An aspartate on a loop of this bacterial MarR family transcriptional regulator marks the binding site, placing a negative charge beside a helix face of alanine, leucine and arginine. The binder is a 116-residue nanobody, and both chains are numbered sequentially, not by an antibody scheme. All structures and binding outcomes here are computed predictions, not measurements.

Target sequence: MTTKRSLDIQVKRIYDSPAPDDGSRVLIDRLWPRGVSKERAGLDAWEKELAPSDELRRWYGHDPDHYDEFAARYRQELAEPARAAELDRLRALARAGRLTLLTATKDLPHGHVRVLTDVLTSS

Starting nanobody: EVQLVESGGGLVQPGRSLTLSCAASGFLSDILFAGWYRQAPGKQRELVAAINRHGTNYADSVKGRFTISRDNAKNSIYLQMNSLRPEDTALYYCAAFDPSSPPIYWGQGTQVTVSS

Predicted starting complex, target first:
């Protein structure tokens, strides 16, 4: 019997200090976070096209009452063929070691990166 | 545009060694990911070894036997395969990408057959 291996993905705020075991560090925000230099961020990549569209982000406004609809609409955005190559790259990084997804968002359980993690692992 | 060309495959007896090479006919300056995959008949393609700026990673089945390395001056990625076993028989592919949003680049593959 073969045990299915899960991807090694963690989520952190970009303001947390980089750790040696973060592996590949990828920012998933459409806009660059205020107060963070490129040097301090220590990014391997910035995948801004995988962040929610500006329209969806503005509609959501971090209103918890809208989270379920936000998550559903964001999953639809991630399912577009134009996102397939970027998702495949992240999956490759996660299979090769830890992938750390970074965001400036404070509410990680109700943020877009939680949705993205579910999409990466559900293929 | 980057093209990857694998070489070094062949038929070898169990216990012997092979070195696979992957030459890039483009630029691999700031590699975010480079790796070797393999696909045996009737099986899914699997990652065998990966290298990036944070280190290397290996499938459990090849740890201690295979070593991935990169030579930026030669624009090449290598897989040293020691103590080869029949279950290592597969088509071996090189893959790579960098941070600037190109697709994953794949080679056409090189066959490794380990048989008496």
């Amino acid at each position: 019997m073969t045990t299915k291996r899960s991807l090694d993905i963690q989520v952190k705020r970009i303001y947390d200090s980089p750790a040696p075991d973060d592996g590949s560090r990828v920012l998933i925000d459409r806009l660059w976070p205020r107060g963070v230099s490129k040097e301090r961020a220590g990014l391997d990549a910035w995948e801004k096209e995988l962040a929610p569209s500006d329209e969806l982000r503005r509609w959501y406004g971090h209103d918890p009452d809208h989270y379920d609809e936000f998550a559903a609409r964001y999953r639809q955005e991630l399912a577009e063929p134009a996102r397939a190559a970027e998702l495949d790259r992240l999956r490759a990084l996660a299979r090769a070691g830890r992938l750390t997804l970074l965001t400036a968002t404070k509410d990680l359980p109700h943020g877009h990166v939680r949705v993205l993690t579910d999409v990466l692992t559900s293929s | 545009e980057v093209q990857l060309v694998e070489s070094g495959g062949g038929l070898v007896q169990p216990g012997r060694s092979l070195t696979l090479s992957c030459a890039a006919s483009g630029f691999l300056s700031d590699i975010l990911f480079a790796g070797w995959y393999r696909q045996a008949p009737g099986k899914q393609r699997e990652l065998v070894a990966a290298i990036n700026r944070h280190g290397t990673n290996y499938a459990d089945s090849v740890k201690g036997r295979f070593t991935i390395s990169r030579d930026n001056a030669k624009n090449s990625i290598y897989l040293q395969m020691n103590s080869l076993r029949p279950e290592d028989t597969a088509l071996y592919y090189c893959a790579a990408f960098d941070p600037s949003s190109p697709p994953i680049y794949w080679g056409q593959g090189t066959q490794v057959t380990v048989s008496s």

At the start, binder R53 and H54 in CDR2 meet that aspartate, target D44. Binder F33 and F97 cover the target helix around A92, while the CDR3 backbone hydrogen-bonds to target R89. Changes always refer to binder residues.

## Design 1: P99F+P103M

The P99 backbone hydrogen-bonds to target R89, and P103 has no lasting contact. The variant is predicted to perform better than the starting design and becomes the running best. F99 grazes target D44 and A45, and M103 grazes target A85 and R89. Binder N57 gains a hydrogen bond to the target R95 backbone, while L32 loosens from target L93. Neither change can be credited alone.

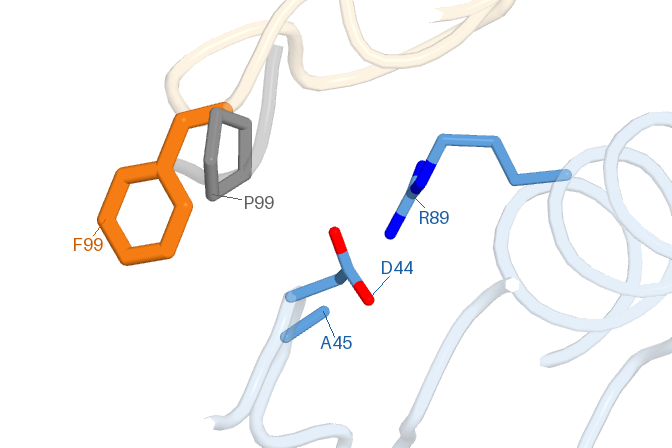
P99F near target D44, A45 and R89, with the old side chain gray, the new one orange and target residues blue. In every panel, a dashed line is a polar contact in that particular model; a bond that most other predictions lack is treated as absent in the text.

## Design 2: L32G+Y58M

L32 lightly touches target D44 and L93, and the Y58 backbone hydrogen-bonds to target R5. The predicted binding call is a loss. G32 only grazes L93, M58 has no steady partner, and binder F97 leaves target A92. New contacts from binder F99 and S101 apparently do not compensate.

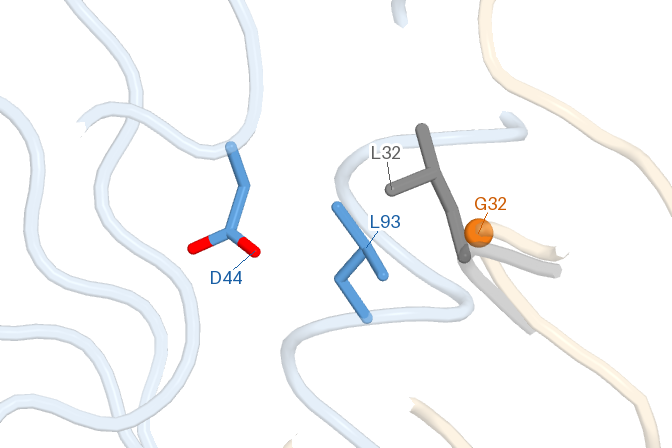
L32G beside target D44 and L93.

## Design 3: N57W+I104H

N57 hydrogen-bonds to target R5 and the R95 backbone and rests on A96, while I104 lies against target D88 and R89. With these changes in place, the binder is expected to bind far worse. It cannot be placed reliably, perhaps because tryptophan crowds a close approach to the helix.

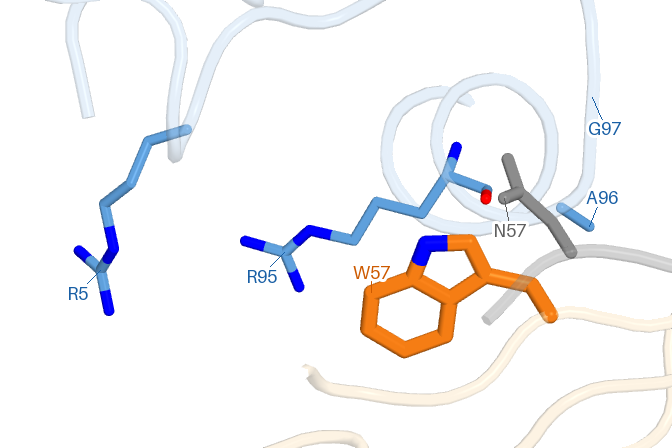
N57W with target R5, R95, A96 and G97.

## Design 4: L28S+G55S

L28 has no steady contact, and G55 just reaches target A96. Due to this pair, the modelled interaction is reinforced, and both changes join the running best. S55 hydrogen-bonds to the A96 backbone, and binder F33, N52 and F99 gain packing against target L93, A96 and D44, respectively. The added hydroxyl may help seat CDR2, though S28, still out of contact, could act indirectly.

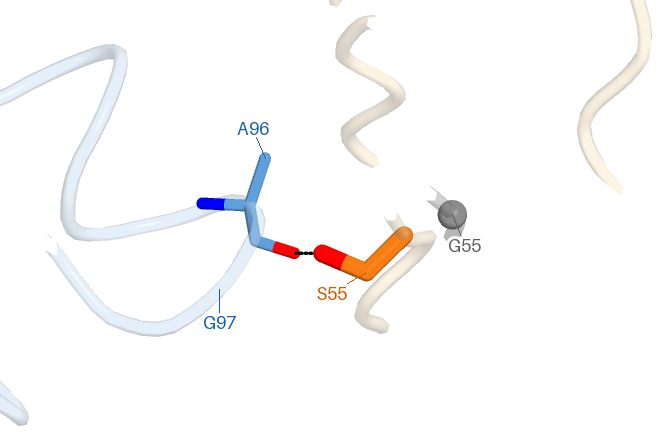
G55S beside target A96 and G97.

## Design 5: F33I+N57Q

F33 covers target A92, L93 and A96, while N57 meets A96 and the R95 backbone. Predicted binding under these changes is severely impaired, and no dependable pose emerges. Isoleucine may cover the helix less well than a flat ring, and glutamine may overshoot the backbone bond.

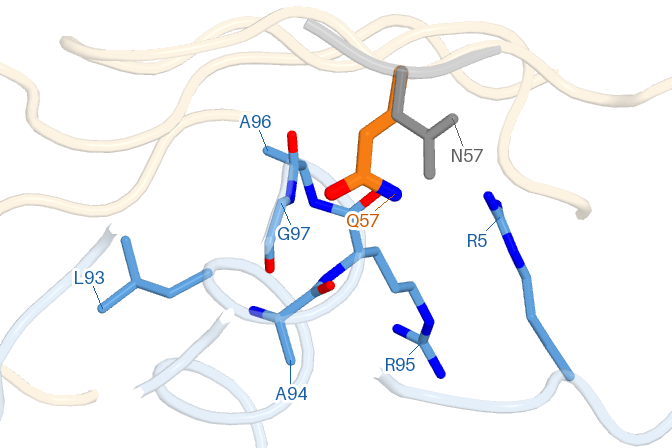
N57Q laid onto the earlier design's pose, near target R5 and L93 through G97.

## Design 6: N52R+P102S

N52 hydrogen-bonds to target S24 and rests on A96, and P102 skims target A85 and R89. Taken together, the changes appear to strongly disfavor modelled binding. The binder's placement becomes uncertain. Arginine may be too long for this space, and losing proline may loosen CDR3.

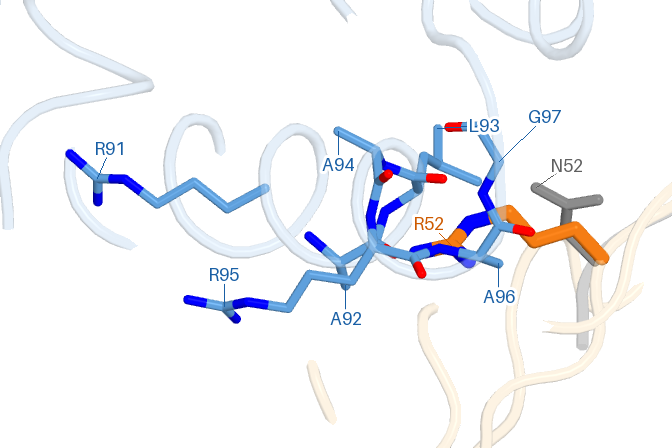
N52R laid onto the earlier design's pose, near target R91 through G97.

## Design 7: R53D+N57L+F99H

R53 forms a salt bridge with target D44, N57 bonds to the target R95 backbone, and F99 lies against target D44 and A45. The variant is predicted to perform far worse than the running best. D53 puts a negative charge beside D44, and L57 offers packing without the hydrogen bond. Repulsion plausibly contributes, despite a new bond from H99 to the D44 backbone.

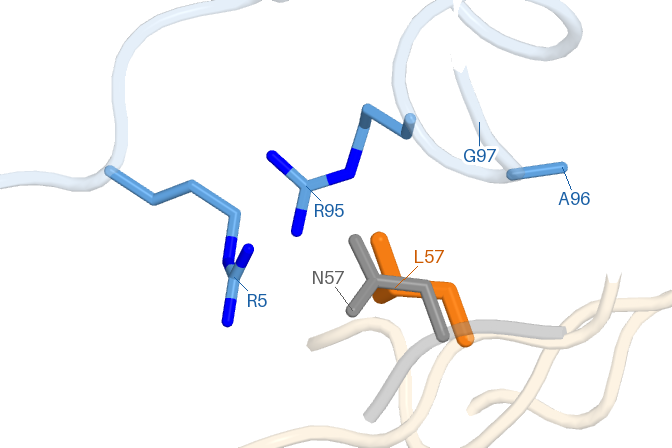
N57L with target R5, R95, A96 and G97.

## Design 8: H54L+T56P

H54 hydrogen-bonds to target D44 and the G23 backbone and touches S24, while T56 grazes target A96. The computed binding call is a large loss. L54 keeps only packing against G23, P56 loses contact, and binder N52 and S55 lose their hydrogen bonds to the target. Leucine cannot replace histidine's polar bonds, and proline may distort the loop.

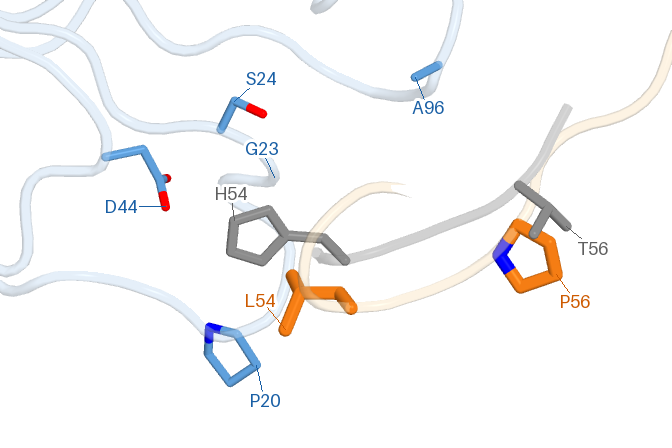
H54L+T56P with target P20, G23, S24, D44 and A96.

## Design 9: H54Y+S55A+M103P

H54 bridges target G23 and D44, S55 bonds to the target A96 backbone, and M103 brushes target A85 and R89. With these changes, the binder is expected to bind worse. Y54 retains the packing and the D44 bond, but P103 has no steady contact. The bonds to the G23 and A96 backbones disappear, which may explain the decline.

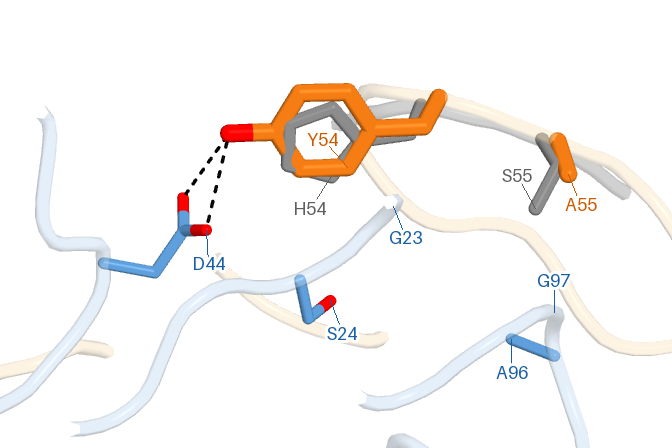
H54Y+S55A with target G23, S24, D44, A96 and G97.

## Design 10: H54N+T56M

H54 sits against target G23, S24 and D44, and T56 just reaches target A96. Due to this pair, the predicted interaction is undermined. M56 still grazes A96, but N54 holds no steady contact, suggesting that asparagine is too short. Gains elsewhere, including a salt bridge from binder D60 to target R5, seem insufficient.

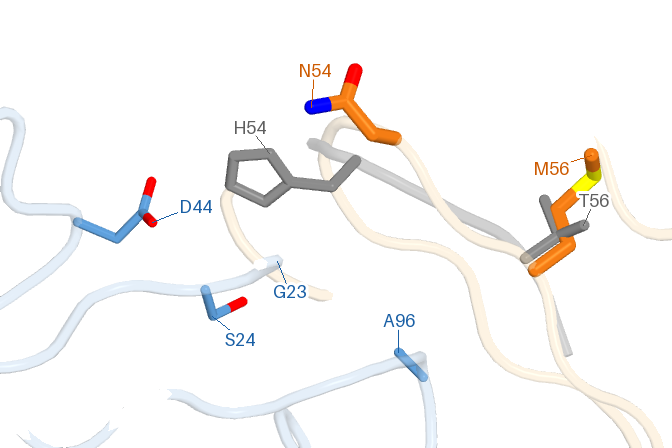
H54N+T56M with target G23, S24, D44 and A96.

## Design 11: R53K+I104T

R53 pairs with target D44, and I104 rests on target D88 and R89. Modelled binding under these changes is impaired. K53 only brushes D44, and T104 only brushes R89. Positive charge alone may not replace arginine's reach and forked tip, and threonine offers less nonpolar surface.

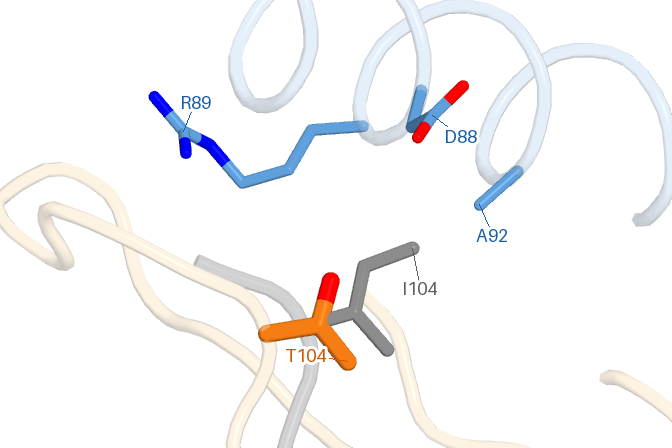
I104T with target D88, R89 and A92.

## Design 12: F33Y+I104L

F33 covers target A92, L93 and A96, and I104 meets target D88 and R89. Together, the changes appear to disfavor predicted binding. Y33 keeps the same partners, whereas L104 loses both. This suggests that isoleucine's branching matters, although the tyrosine hydroxyl could also carry a cost.

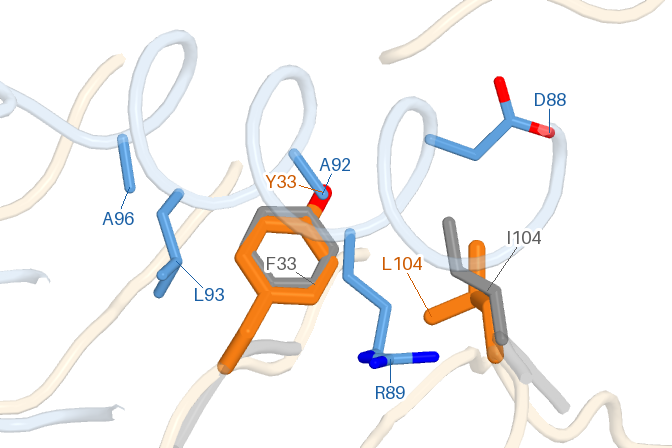
F33Y+I104L with target D88, R89, A92, L93 and A96.

## Design 13: S28L+M103P

S28 has no lasting contact, and M103 skims target A85 and R89. This double reversion is predicted to perform worse than the running best. Neither restored residue holds a contact, and binder I104 loses its packing against R89, so the effect may be indirect.

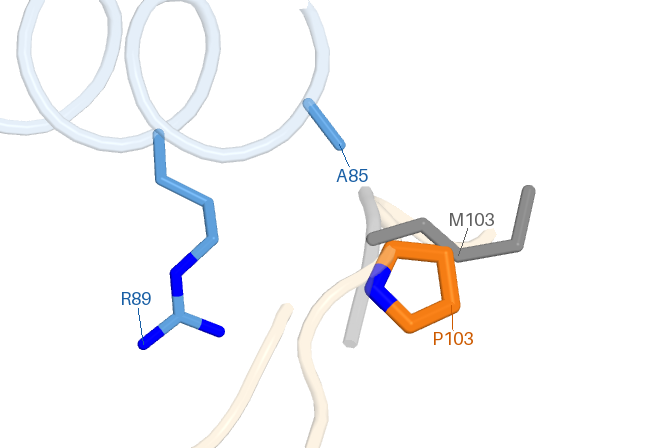
M103P beside target A85 and R89.

## Design 14: N57V+F97Y

N57 bonds to the target R95 backbone, and F97 lies across target R89, A92 and L93. The predicted binding call is a large loss. V57 touches target A96 but loses the bond, while Y97 gains a bond to the R89 backbone and leaves A92. The missing amide, a shifted ring or both could be responsible.

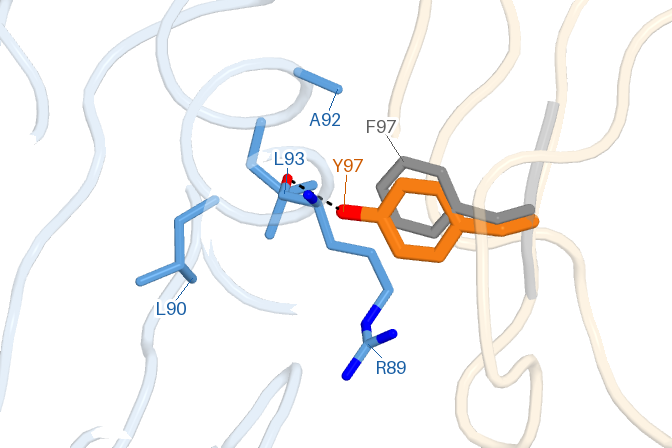
F97Y with target R89, L90, A92 and L93.

## Design 15: F33L+Y58K+S101E

F33 spans target A92, L93 and A96, Y58 has no steady partner, and S101 grazes target R89. With these changes in place, the binder is expected to bind far worse. No reliable arrangement emerges, so contacts cannot distinguish the loss of the ring at 33 from the new charges.

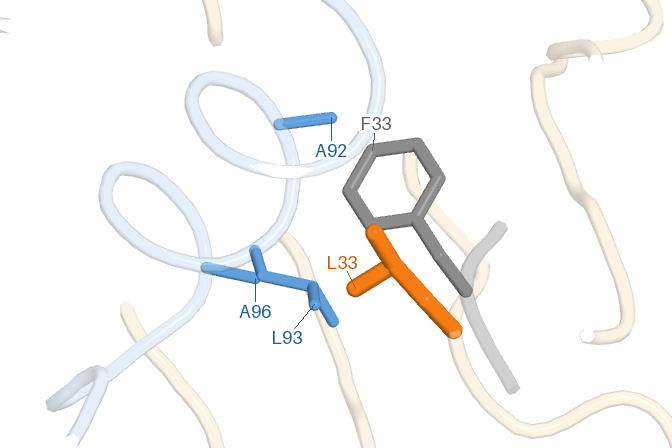
F33L with target A92, L93 and A96.

## Design 16: H54Q+P102Y+I104W

H54 bonds to target G23 and D44, P102 skims target A85 and R89, and I104 rests on target D88 and R89. Due to these changes, the modelled interaction is severely undermined. The binder finds no convincing position, possibly because large rings crowd the helix while glutamine disturbs the loop contacts.

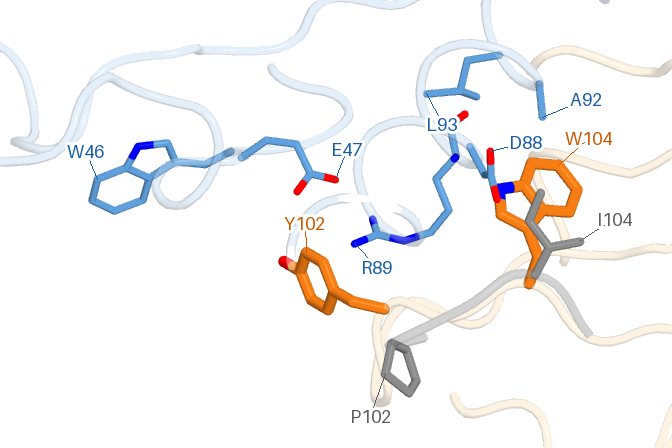
P102Y+I104W laid onto the earlier design's pose, near target W46, E47, D88, R89, A92 and L93.

## Design 17: R53N+H54R+F97D

R53 and H54 hold target D44, and F97 covers target R89, A92 and L93. Predicted binding under these changes is greatly impaired, with no trustworthy pose. The changes probably disrupt both halves of the site, including by putting a charge against the nonpolar patch.

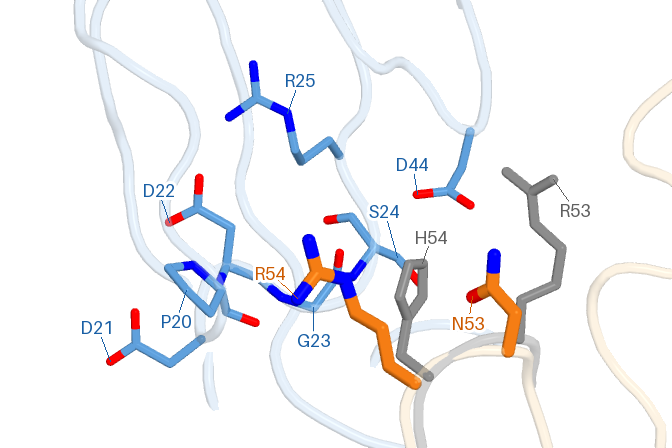
R53N+H54R laid onto the earlier design's pose, near target P20 through R25 and D44.

## Design 18: A50W+H54R

A50 sits against target A96, and H54 fits among target G23, S24 and D44. Taken together, the changes appear to strongly disfavor computed binding. The pose is unresolved, but both replacements are larger, so crowding is a reasonable guess.

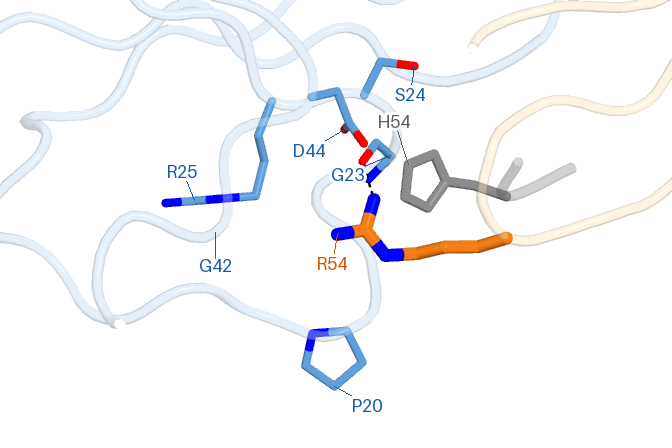
H54R with target P20, G23, S24, R25, G42 and D44.

## Design 19: L32Y+N52T+M103P

L32 grazes target D44 and L93, N52 bonds to target S24 and touches A96, and M103 skims target A85 and R89. The variant is predicted to perform better than the running best and replaces it. Y32 hydrogen-bonds to S24 and D44 and lies against both and L93. T52 only brushes L93, and P103 keeps the light contacts. Binder F99 gains packing on L93, while H54, S55 and F97 give up contacts with target S24, A96 and A92, respectively. Tyrosine plausibly helps by linking the polar and nonpolar patches, though its effect is not isolated.

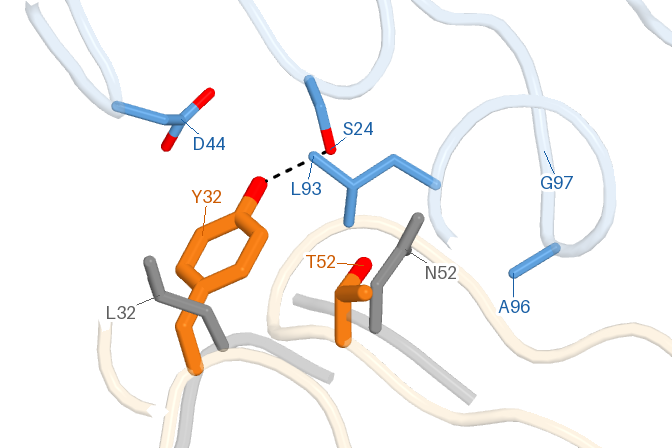
L32Y+N52T with target S24, D44, L93, A96 and G97.

## The overall best

Design 19 is the overall best, carrying L28S+L32Y+N52T+G55S+P99F, with position 103 back to proline. It is predicted to bind far better than the start, and its interface is modelled with confidence.

Final sequence: EVQLVESGGGLVQPGRSLTLSCAASGFSSDIYFAGWYRQAPGKQRELVAAITRHSTNYADSVKGRFTISRDNAKNSIYLQMNSLRPEDTALYYCAAFDFSSPPIYWGQGTQVTVSS

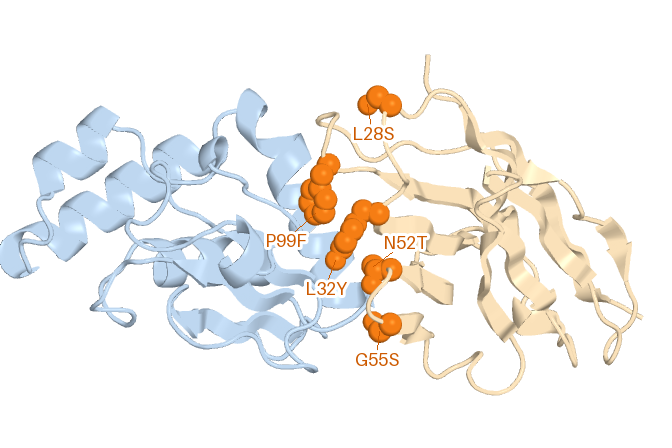
The whole final complex, with the target pale blue, the binder pale orange and side chains that differ from the start as orange spheres.

## What this target wants

The predictions favor a polar grip on target D44: arginine at binder position 53 for the salt bridge, histidine at 54 to also bond to target G23, and tyrosine at 32 to also reach target S24 and L93. Along the target helix, they favor phenylalanines at binder positions 33, 97 and 99, isoleucine at 104, and a CDR3 backbone able to hydrogen-bond to target R89. Near target A96, compact binder residues such as A50 and N57 fare best.

Designs are predicted to fare worse when they put negative charge near target D44, replace binder H54, N57 or I104, remove the rings at 33 or 97, or add much bulk at 50 or 52. Because every design combines changes, these single-position preferences remain inferences.